# Substitutions in a minibinder against a FeoA-like domain

The starting design was a 72-residue minibinder with three helices and a short strand, modelled with that strand lying alongside a strand of its target, a ferrous iron transporter FeoA-like domain-containing protein from the Terrabacteria group. All structures and outcomes were computed rather than measured, with each change judged by how a structure prediction model rated the interface.

Target sequence: MIINDEGGIHMTLDQAKRGQRLYIASITGDTVRAQAIRFGIFEGSEIHCAEKLPAGPIVISKGKQEIAIGRRLAENIEVQPA

Starting binder sequence: MSLIERFREIARARWPELSPDGQRLVESFLEAFSGSGSPDVSIFSFNRTPAAKEEFLRLLRDFREAVERANQ

The predicted pose of the binder on its target:
């Protein structure tokens, strides 16, 4: 859970529920951001949580592309409901 | 046994049901998220045909549901 100066609570991608549609609000860490950008994931991206393995990878969809993301990496990706 | 090793077992049992492209996608996923890698910080893009991606996602869903039932 991430709290910002806008008075809202933003969740991280690892906390997303299967089936949820989301926008990427921010990505913490230059290395994580560089990795995400290589797969077309950046602030403003609309994504969908397609699958979520218990204590395992989270699968998101962006357009026609599916991406599996490890849990610790997903903790660096702030999202909000679309 | 890790979650990813459990997935490998189910994938192996259902291997003949997968197309060759579906089999390659499963192998790539397992390589990215198991073995000596860092599964918590790995990222993997499904760059295959829509049919292979559907096969893989169905297998993941079936696995997730089986794990959830076993944990009840």
């Amino acid at each position: 859970m991430i709290i910002n100066d806008e008075g809202g609570i933003h969740m991280t991608l690892d906390q997303a529920k299967r089936g949820q549609r989301l926008y990427i609000a921010s990505i913490t860490g230059d290395t994580v951001r560089a990795q995400a950008i290589r797969f077309g994931i950046f602030e403003g991206s609309e994504i969908h949580c397609a699958e979520k393995l218990p204590a395992g990878p989270i699968v998101i969809s962006k357009g026609k592309q599916e991406i599996a993301i490890g849990r610790r990496l997903a903790e660096n990706i702030e999202v909000q409901p679309a | 046994m890790s979650l990813i090793e459990r997935f490998r077992e189910i994938a192996r049992a259902r291997w003949p049901e997968l197309s060759p492209d579906g089999q390659r996608l499963v192998e790539s996923f397992l390589e990215a998220f198991s073995g000596s890698g860092s599964p918590d910080v790995s990222i993997f893009s499904f760059n295959r045909t829509p049919a292979a991606k559907e096969e893989f996602l169905r297998l993941l869903r079936d696995f997730r549901e089986a794990v959830e039932r076993a944990n009840q």

Binder residues Asp40, Ser42, Phe44 and Phe46 made backbone hydrogen bonds along the target segment from Glu66 to Leu73, while the binder's Ile43 rested against target Phe39, Ile67, Ile69 and Leu73. From the second helix, Phe29 and Phe33 covered target Pro57 and Ala68. Leu3 and Leu60, on the first and third helices, met target Leu53. The third helix also supplied salt bridges, from Lys53 to target Glu66 and from Arg64 to target Glu51.

## Trial 1: L3I

With L3I, in the first helix, predicted binding was improved. Leucine had rested on target Leu53, whereas isoleucine only grazed target Pro54, Ala55 and Gly56. These contacts did not explain the gain. The variant became the running best.

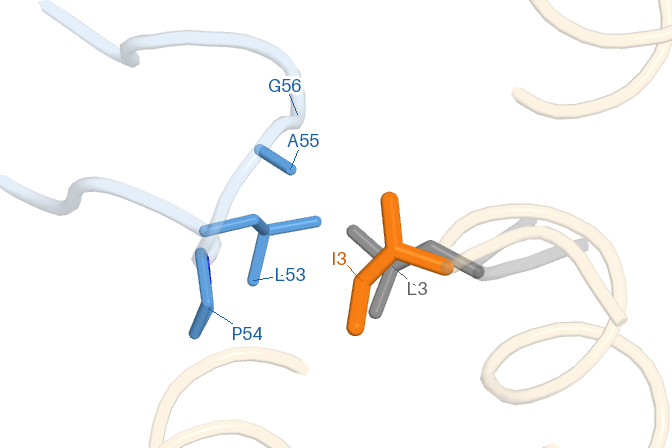
L3I beside target Leu53, Pro54, Ala55 and Gly56, with the old side chain in gray, the new one in orange and target residues in blue. Throughout, dashed lines are the polar contacts of just the one model drawn; a bond that most other predictions lack is treated as absent in the text.

## Trial 2: I3A

The I3A variant was predicted to bind far worse, and Ile3 was kept. Both side chains made only glancing contact with the target loop from Pro54 to Gly56. The larger one may have mattered for packing within the binder, since the target contacts offered no explanation.

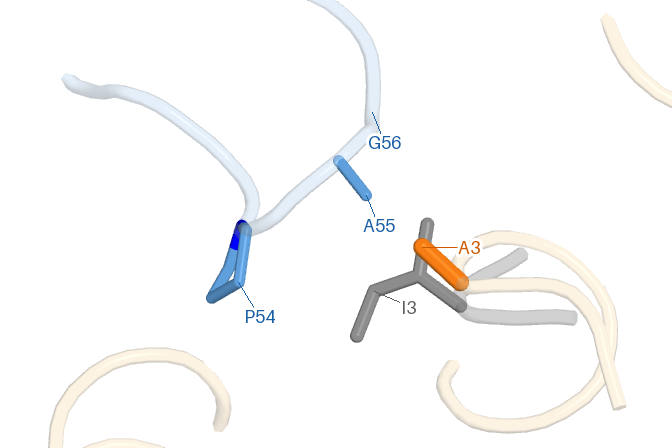
I3A next to target Pro54, Ala55 and Gly56.

## Trial 3: R64A

R64A, in the third helix, lowered predicted affinity and was not retained. Arginine had formed a salt bridge with target Glu51, despite lying against the like-charged target Arg18. Alanine scarcely reached the target. Binder Arg61 took over both the bridge and the proximity to Arg18, apparently without fully compensating, and binder Lys53 lost its packing against target Glu66.

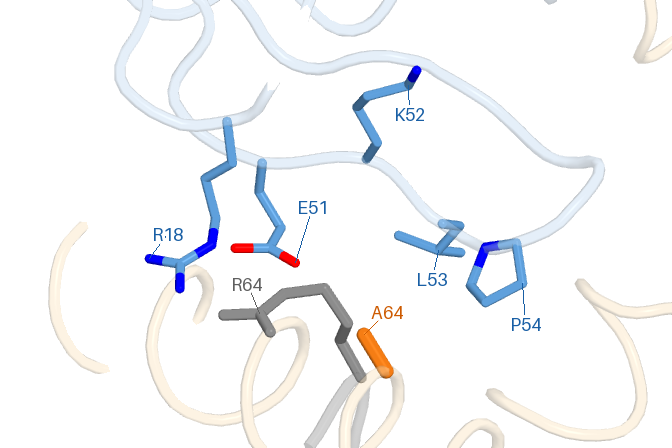
R64A with target Arg18 and Glu51 through Pro54.

## Trial 4: R64Y

The modelled interface deteriorated sharply with R64Y. Tyrosine lay against target Ala55, Gly56 and Pro57 instead of pairing with Glu51, and binder Ile43 lost contact with target Ile67. Binder Arg61 again bridged to Glu51, but neither this nor the new aromatic packing seemed to replace Arg64, which stayed.

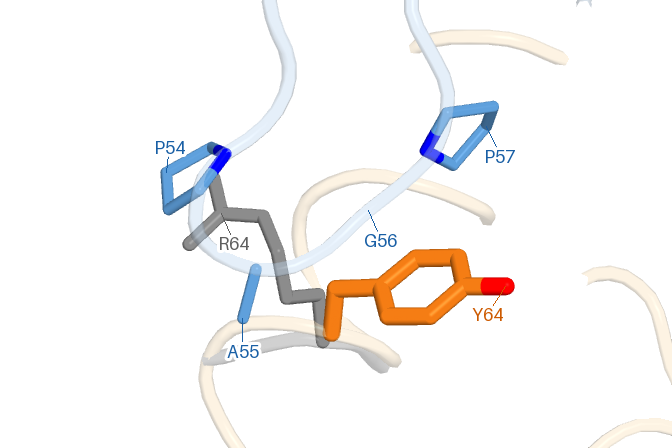
R64Y near target Pro54 through Pro57, with the old binder overlaid on the new pose.

## Trial 5: F33I

F33I, in the second helix, was expected to give a much weaker binder. The phenyl ring had spanned target Pro57, Ala68 and Ile69, while isoleucine only brushed Pro57. Binder Ile4 also lost its contact with that proline, although binder Arg64 gained one with target Pro54. A shorter, branched side chain probably could not cover this nonpolar patch, and Phe33 was retained.

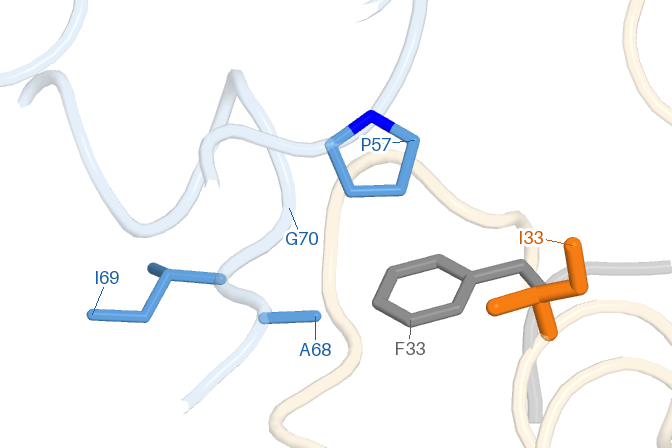
F33I facing target Pro57, Ala68, Ile69 and Gly70.

## Trial 6: S45P

Predicted affinity was higher with S45P, in the binder's strand. Proline kept serine's contact with target Phe39 but gave up its hydrogen bond to target Gln65. A less polar side chain beside the aromatic ring, or a more rigid backbone, may have outweighed that loss. The running best now carried L3I/S45P.

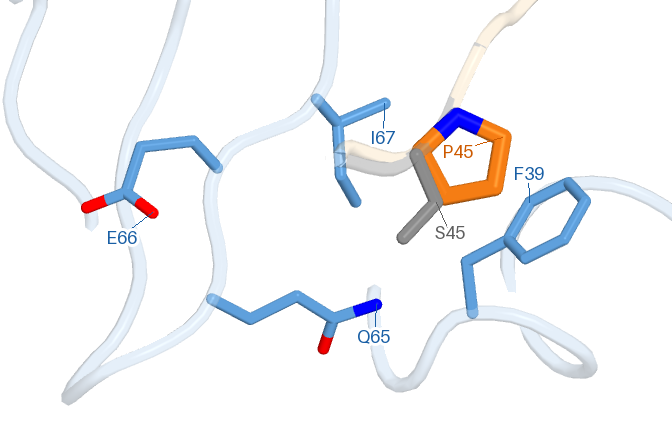
S45P alongside target Phe39, Gln65, Glu66 and Ile67.

## Trial 7: F33V

F33V greatly reduced predicted binding and was discarded. Like isoleucine, valine lost target Ala68 and Ile69 and kept only marginal contact with Pro57. Together, the two results suggested that hydrophobicity alone was insufficient here without the reach and flat face of a ring. Both β-branched residues are also less suited to a helix.

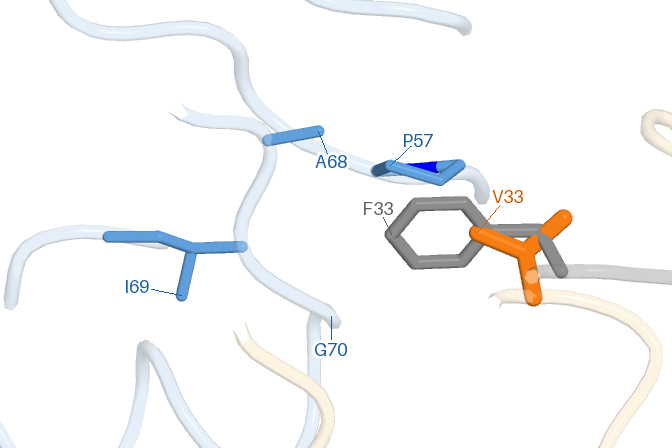
F33V with target Pro57 and Ala68 through Gly70.

## Trial 8: F33Q/R61K/R64E

The F33Q/R61K/R64E variant was predicted to bind far worse and was dropped. It could not be placed reliably on the target, so its contacts were unknown. Glutamine removed the ring that had covered target Pro57 and Ala68, and glutamate reversed the charge that had paired with target Glu51. Either could have been costly, but their effects could not be separated from each other or from R61K.

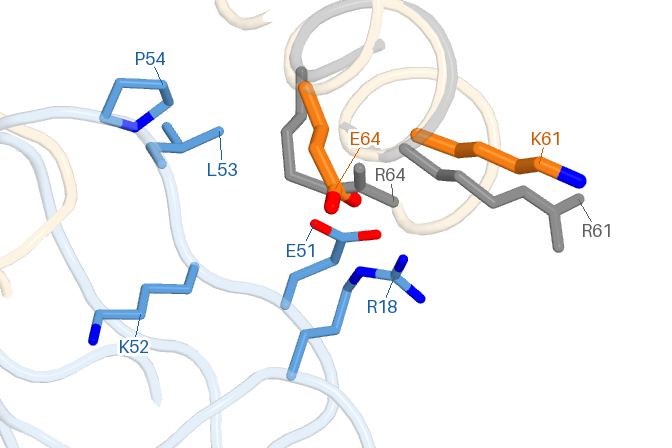
R64E and R61K near target Arg18 and Glu51 through Pro54, with the variant overlaid on the earlier design's pose.

## Trial 9: R61Y

With R61Y, predicted affinity was lower. Arg61, on the third helix, had been only loosely in contact with target Glu51, and tyrosine merely skimmed target Arg18 and Glu51. Losing a positive charge near the glutamate may have contributed, though the contacts gave little evidence. The running best was unchanged.

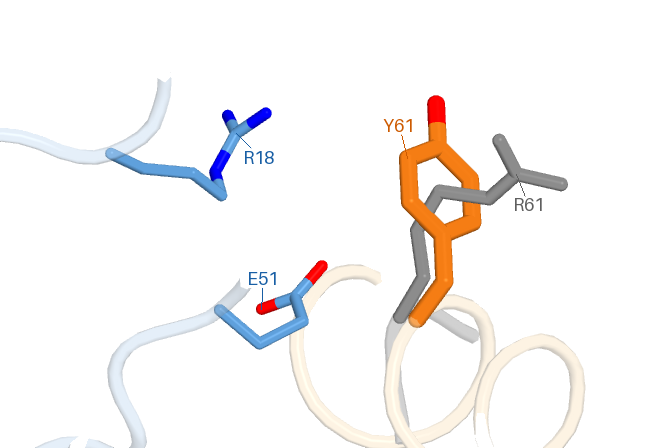
R61Y beside target Arg18 and Glu51.

## Trial 10: I3V/F29P/S42A

Predicted binding fell steeply for I3V/F29P/S42A, which was not carried forward. No dependable pose emerged. Previously, binder Ile3 had contacted target Pro54, Phe29 had covered target Pro57 and Ala68, and the Ser42 backbone had bonded to target Gly70. Proline within the second helix was a plausible cause, because it removes both a ring and a helical hydrogen bond, but it was not tested alone.

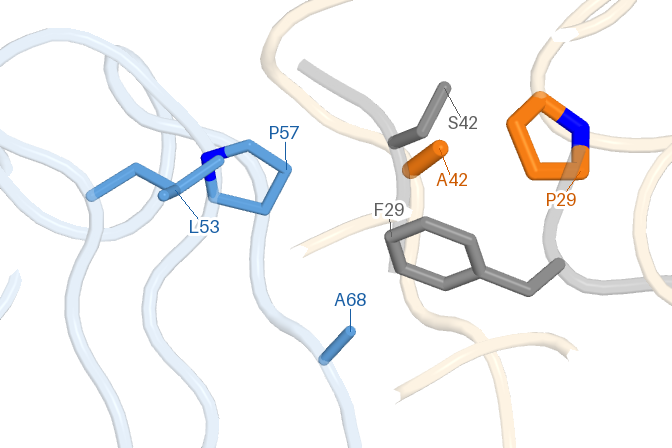
S42A and F29P with target Leu53, Pro57 and Ala68.

## Trial 11: I10F/V41L/P45R

The I10F/V41L/P45R variant was expected to be a stronger binder. Arg45 kept the contact with target Phe39, added one with target Ile67 and hydrogen-bonded to the backbone of target Arg38. Arginine can suit such a site by laying its long stem over nonpolar groups while its tip donates a hydrogen bond. In the loop before the strand, Leu41 settled against target Arg72, which valine had hardly reached. Binder position 10 made no consistent target contact with either residue.

Some packing was lost, between binder Phe44 and target Ala68 and from binder Lys53 and Leu57 to target Glu66. No single substitution could be credited, and all three joined Ile3 in the running best.

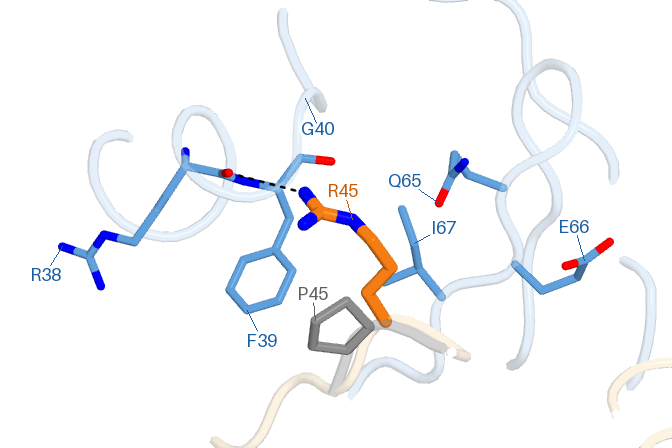
P45R among target Arg38, Phe39, Gly40 and Gln65 through Ile67.

## Trial 12: D40A/I43L/L60W

D40A/I43L/L60W made the modelled interface much worse and was set aside. Ala40 preserved the backbone hydrogen bonds, while Leu43 exchanged target Ile67 for Gln35. Trp60 spread beyond target Leu53 onto Glu51, Lys52, Pro57 and Val59, and hydrogen-bonded to Glu51. However, binder Phe29, Arg45 and Arg64 lost packing against target Pro57, Ile67 and Glu51, respectively. New contacts may have displaced better ones, although the responsible substitution was not isolated.

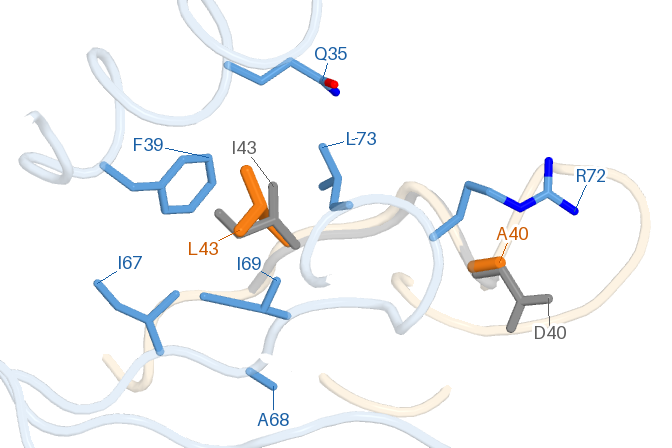
I43L and D40A with target Gln35, Phe39, Ile67, Ile69, Arg72 and Leu73.

## Trial 13: L41D/S42L/F46I

A far weaker binder was predicted for L41D/S42L/F46I, so the running best stood. The variant's placement was too uncertain to assign contacts. The substitutions flanked the binder's strand, where the original residues had met target Arg72 and Gly70 at one end and Val59 and Glu66 at the other. Together, they may have disturbed the strand pairing.

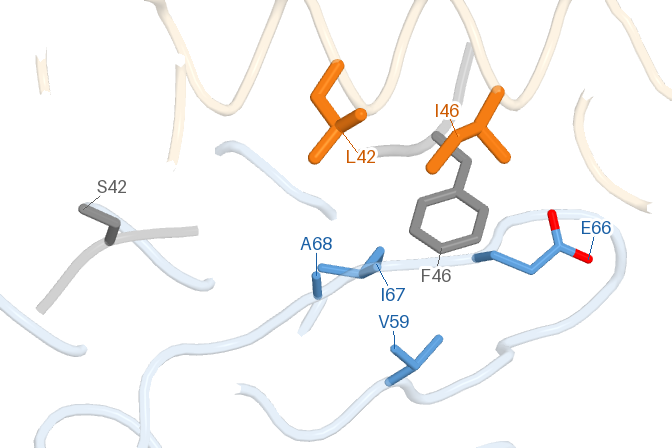
F46I and S42L near target Val59 and Glu66 through Ala68, with the variant superimposed on the earlier design's pose.

## Trial 14: D40M

Predicted affinity was much lower with D40M, and Asp40 remained. Methionine still lay against target Arg72, but the backbone hydrogen bonds to target Arg71, Arg72 and Leu73 disappeared. Alanine had preserved these bonds in trial 12, so they did not strictly require aspartate. A compact residue may let this binder loop approach the start of the target helix.

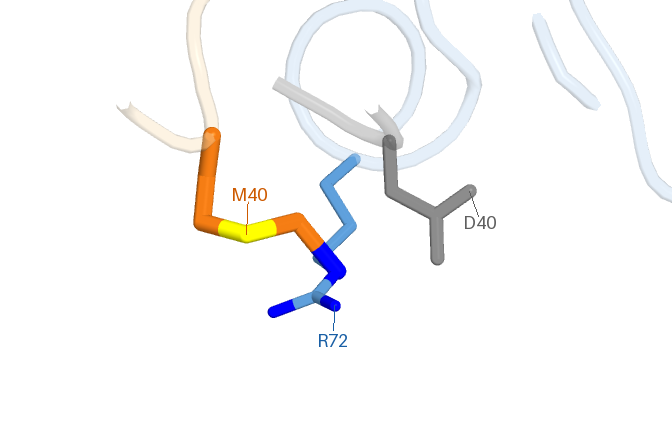
D40M beside target Arg72, with the old binder superimposed on the new pose.

## Trial 15: R61K

R61K left predicted binding essentially unchanged. Lysine made a backbone hydrogen bond with target Glu51, which arginine had only grazed. The outcome was consistent with a peripheral position accepting either positive side chain. The running best kept Arg61.

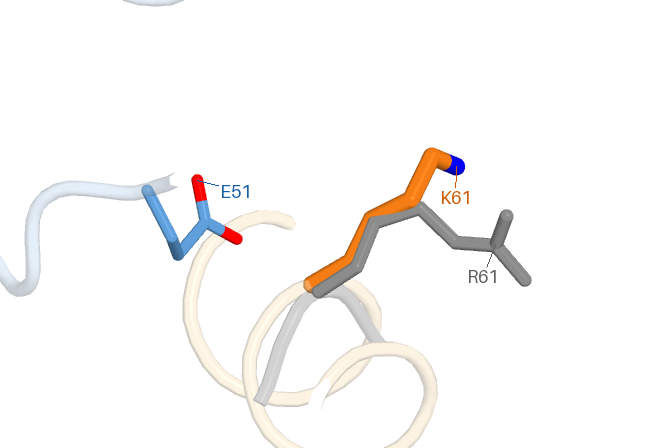
R61K next to target Glu51.

## Trial 16: F46L

The F46L variant was predicted to bind about as well as the running best and was not adopted. Leucine kept the backbone hydrogen bond and packing with target Glu66 but lost target Val59. Elsewhere, packing was both gained and lost. The ring appeared dispensable at this loop position as long as the contact with Glu66 persisted.

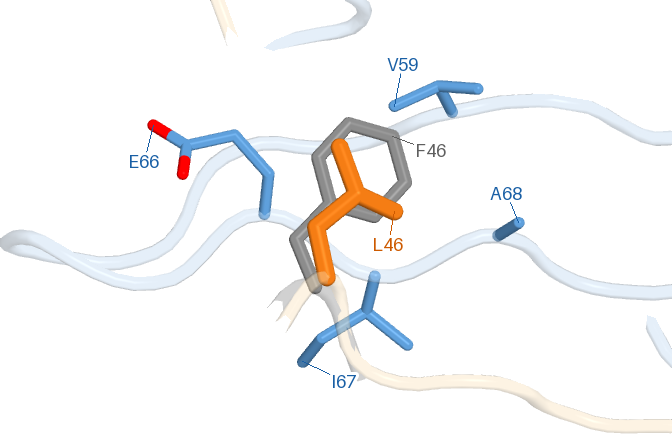
F46L with target Val59, Glu66, Ile67 and Ala68.

## Trial 17: S42N/R45H/E68Q

The modelled interface deteriorated markedly with S42N/R45H/E68Q, and none of these was kept. Asn42 maintained the backbone bond to target Gly70, and binder position 68 had no persistent target contact before or after. His45 still touched target Phe39 but lost Ile67 and the bond to Arg38, while binder Val67 lost target Pro54. Histidine's shorter reach was a possible cause, but the combination left this unresolved.

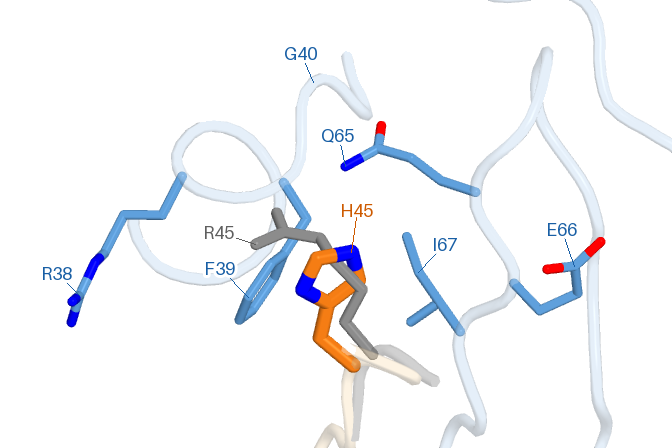
R45H amid target Arg38 through Gly40 and Gln65 through Ile67.

## Trial 18: F29Y

With F29Y, the design was predicted to bind far worse. Tyrosine covered target Pro57 and Ala68 as phenylalanine had. Binder Val67 lost target Pro54, while binder Ile3 and Phe44 gained packing, so the contacts did not readily explain so large a drop. The added hydroxyl may have been poorly accommodated in nonpolar surroundings. Phe29 was retained.

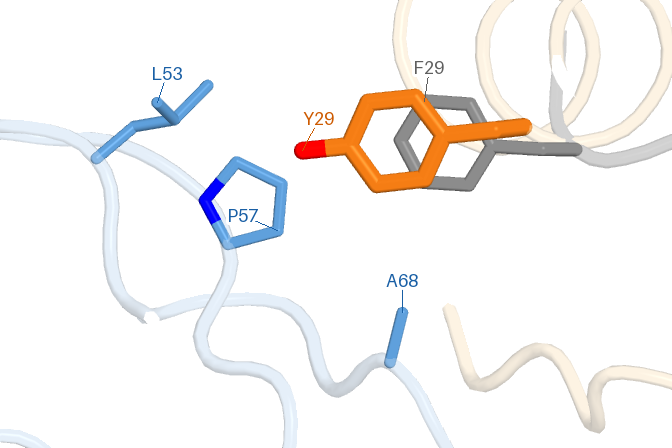
F29Y facing target Leu53, Pro57 and Ala68.

## Trial 19: F29L

Predicted binding was reduced by F29L, leaving the running best in place. Leucine lost target Pro57 and only just reached Ala68, although binder Ile3 and Lys53 gained packing elsewhere. The penalty was smaller than for tyrosine, suggesting that this site tolerated incomplete filling better than an added polar group.

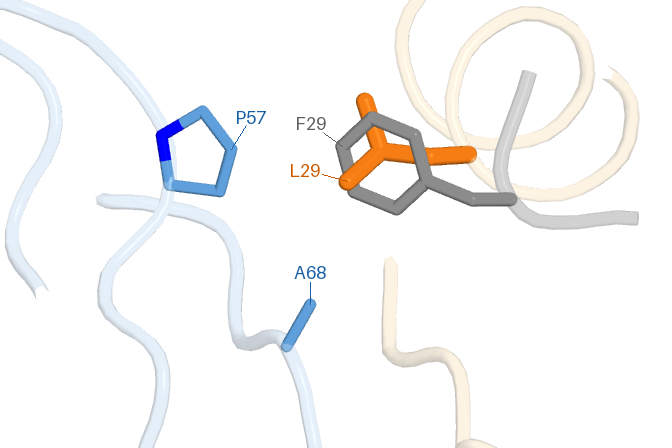
F29L beside target Pro57 and Ala68.

## The final design

The best design overall came from trial 11 and differed from the start by L3I/I10F/V41L/S45R. It was predicted to bind far better than the starting design, and its interface was modelled with confidence.

Final binder sequence: MSIIERFREFARARWPELSPDGQRLVESFLEAFSGSGSPDLSIFRFNRTPAAKEEFLRLLRDFREAVERANQ

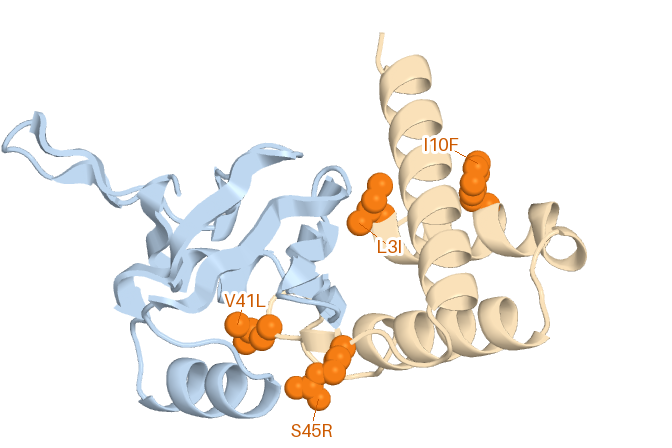
The final complex, with the target in pale blue, the binder in pale orange and side chains that differ from the start as orange spheres.

## What the target wants from a binder

The predictions favored a binder whose residues 40 to 46 paired through their backbone with the target segment from Glu66 to Leu73. The preferred arrangement had a compact Asp40, Leu41 against target Arg72, and Ile43 on the hydrophobic patch around target Phe39. Arg45 reached across that phenylalanine to the backbone of target Arg38, although its benefit, like that of Leu41 and Phe10, was seen only in combination. Binder position 46 accepted phenylalanine or leucine.

On the binder's helices, the predictions favored phenylalanine at both 29 and 33 over target Pro57 and Ala68, isoleucine at 3, and arginine at 64 to pair with target Glu51. Either arginine or lysine served at 61. They disfavored smaller aliphatic residues at 29 or 33, tyrosine at 29, 61 or 64, alanine at 3 or 64, and methionine at 40. Additional contacts did not ensure higher predicted affinity when established ones were lost.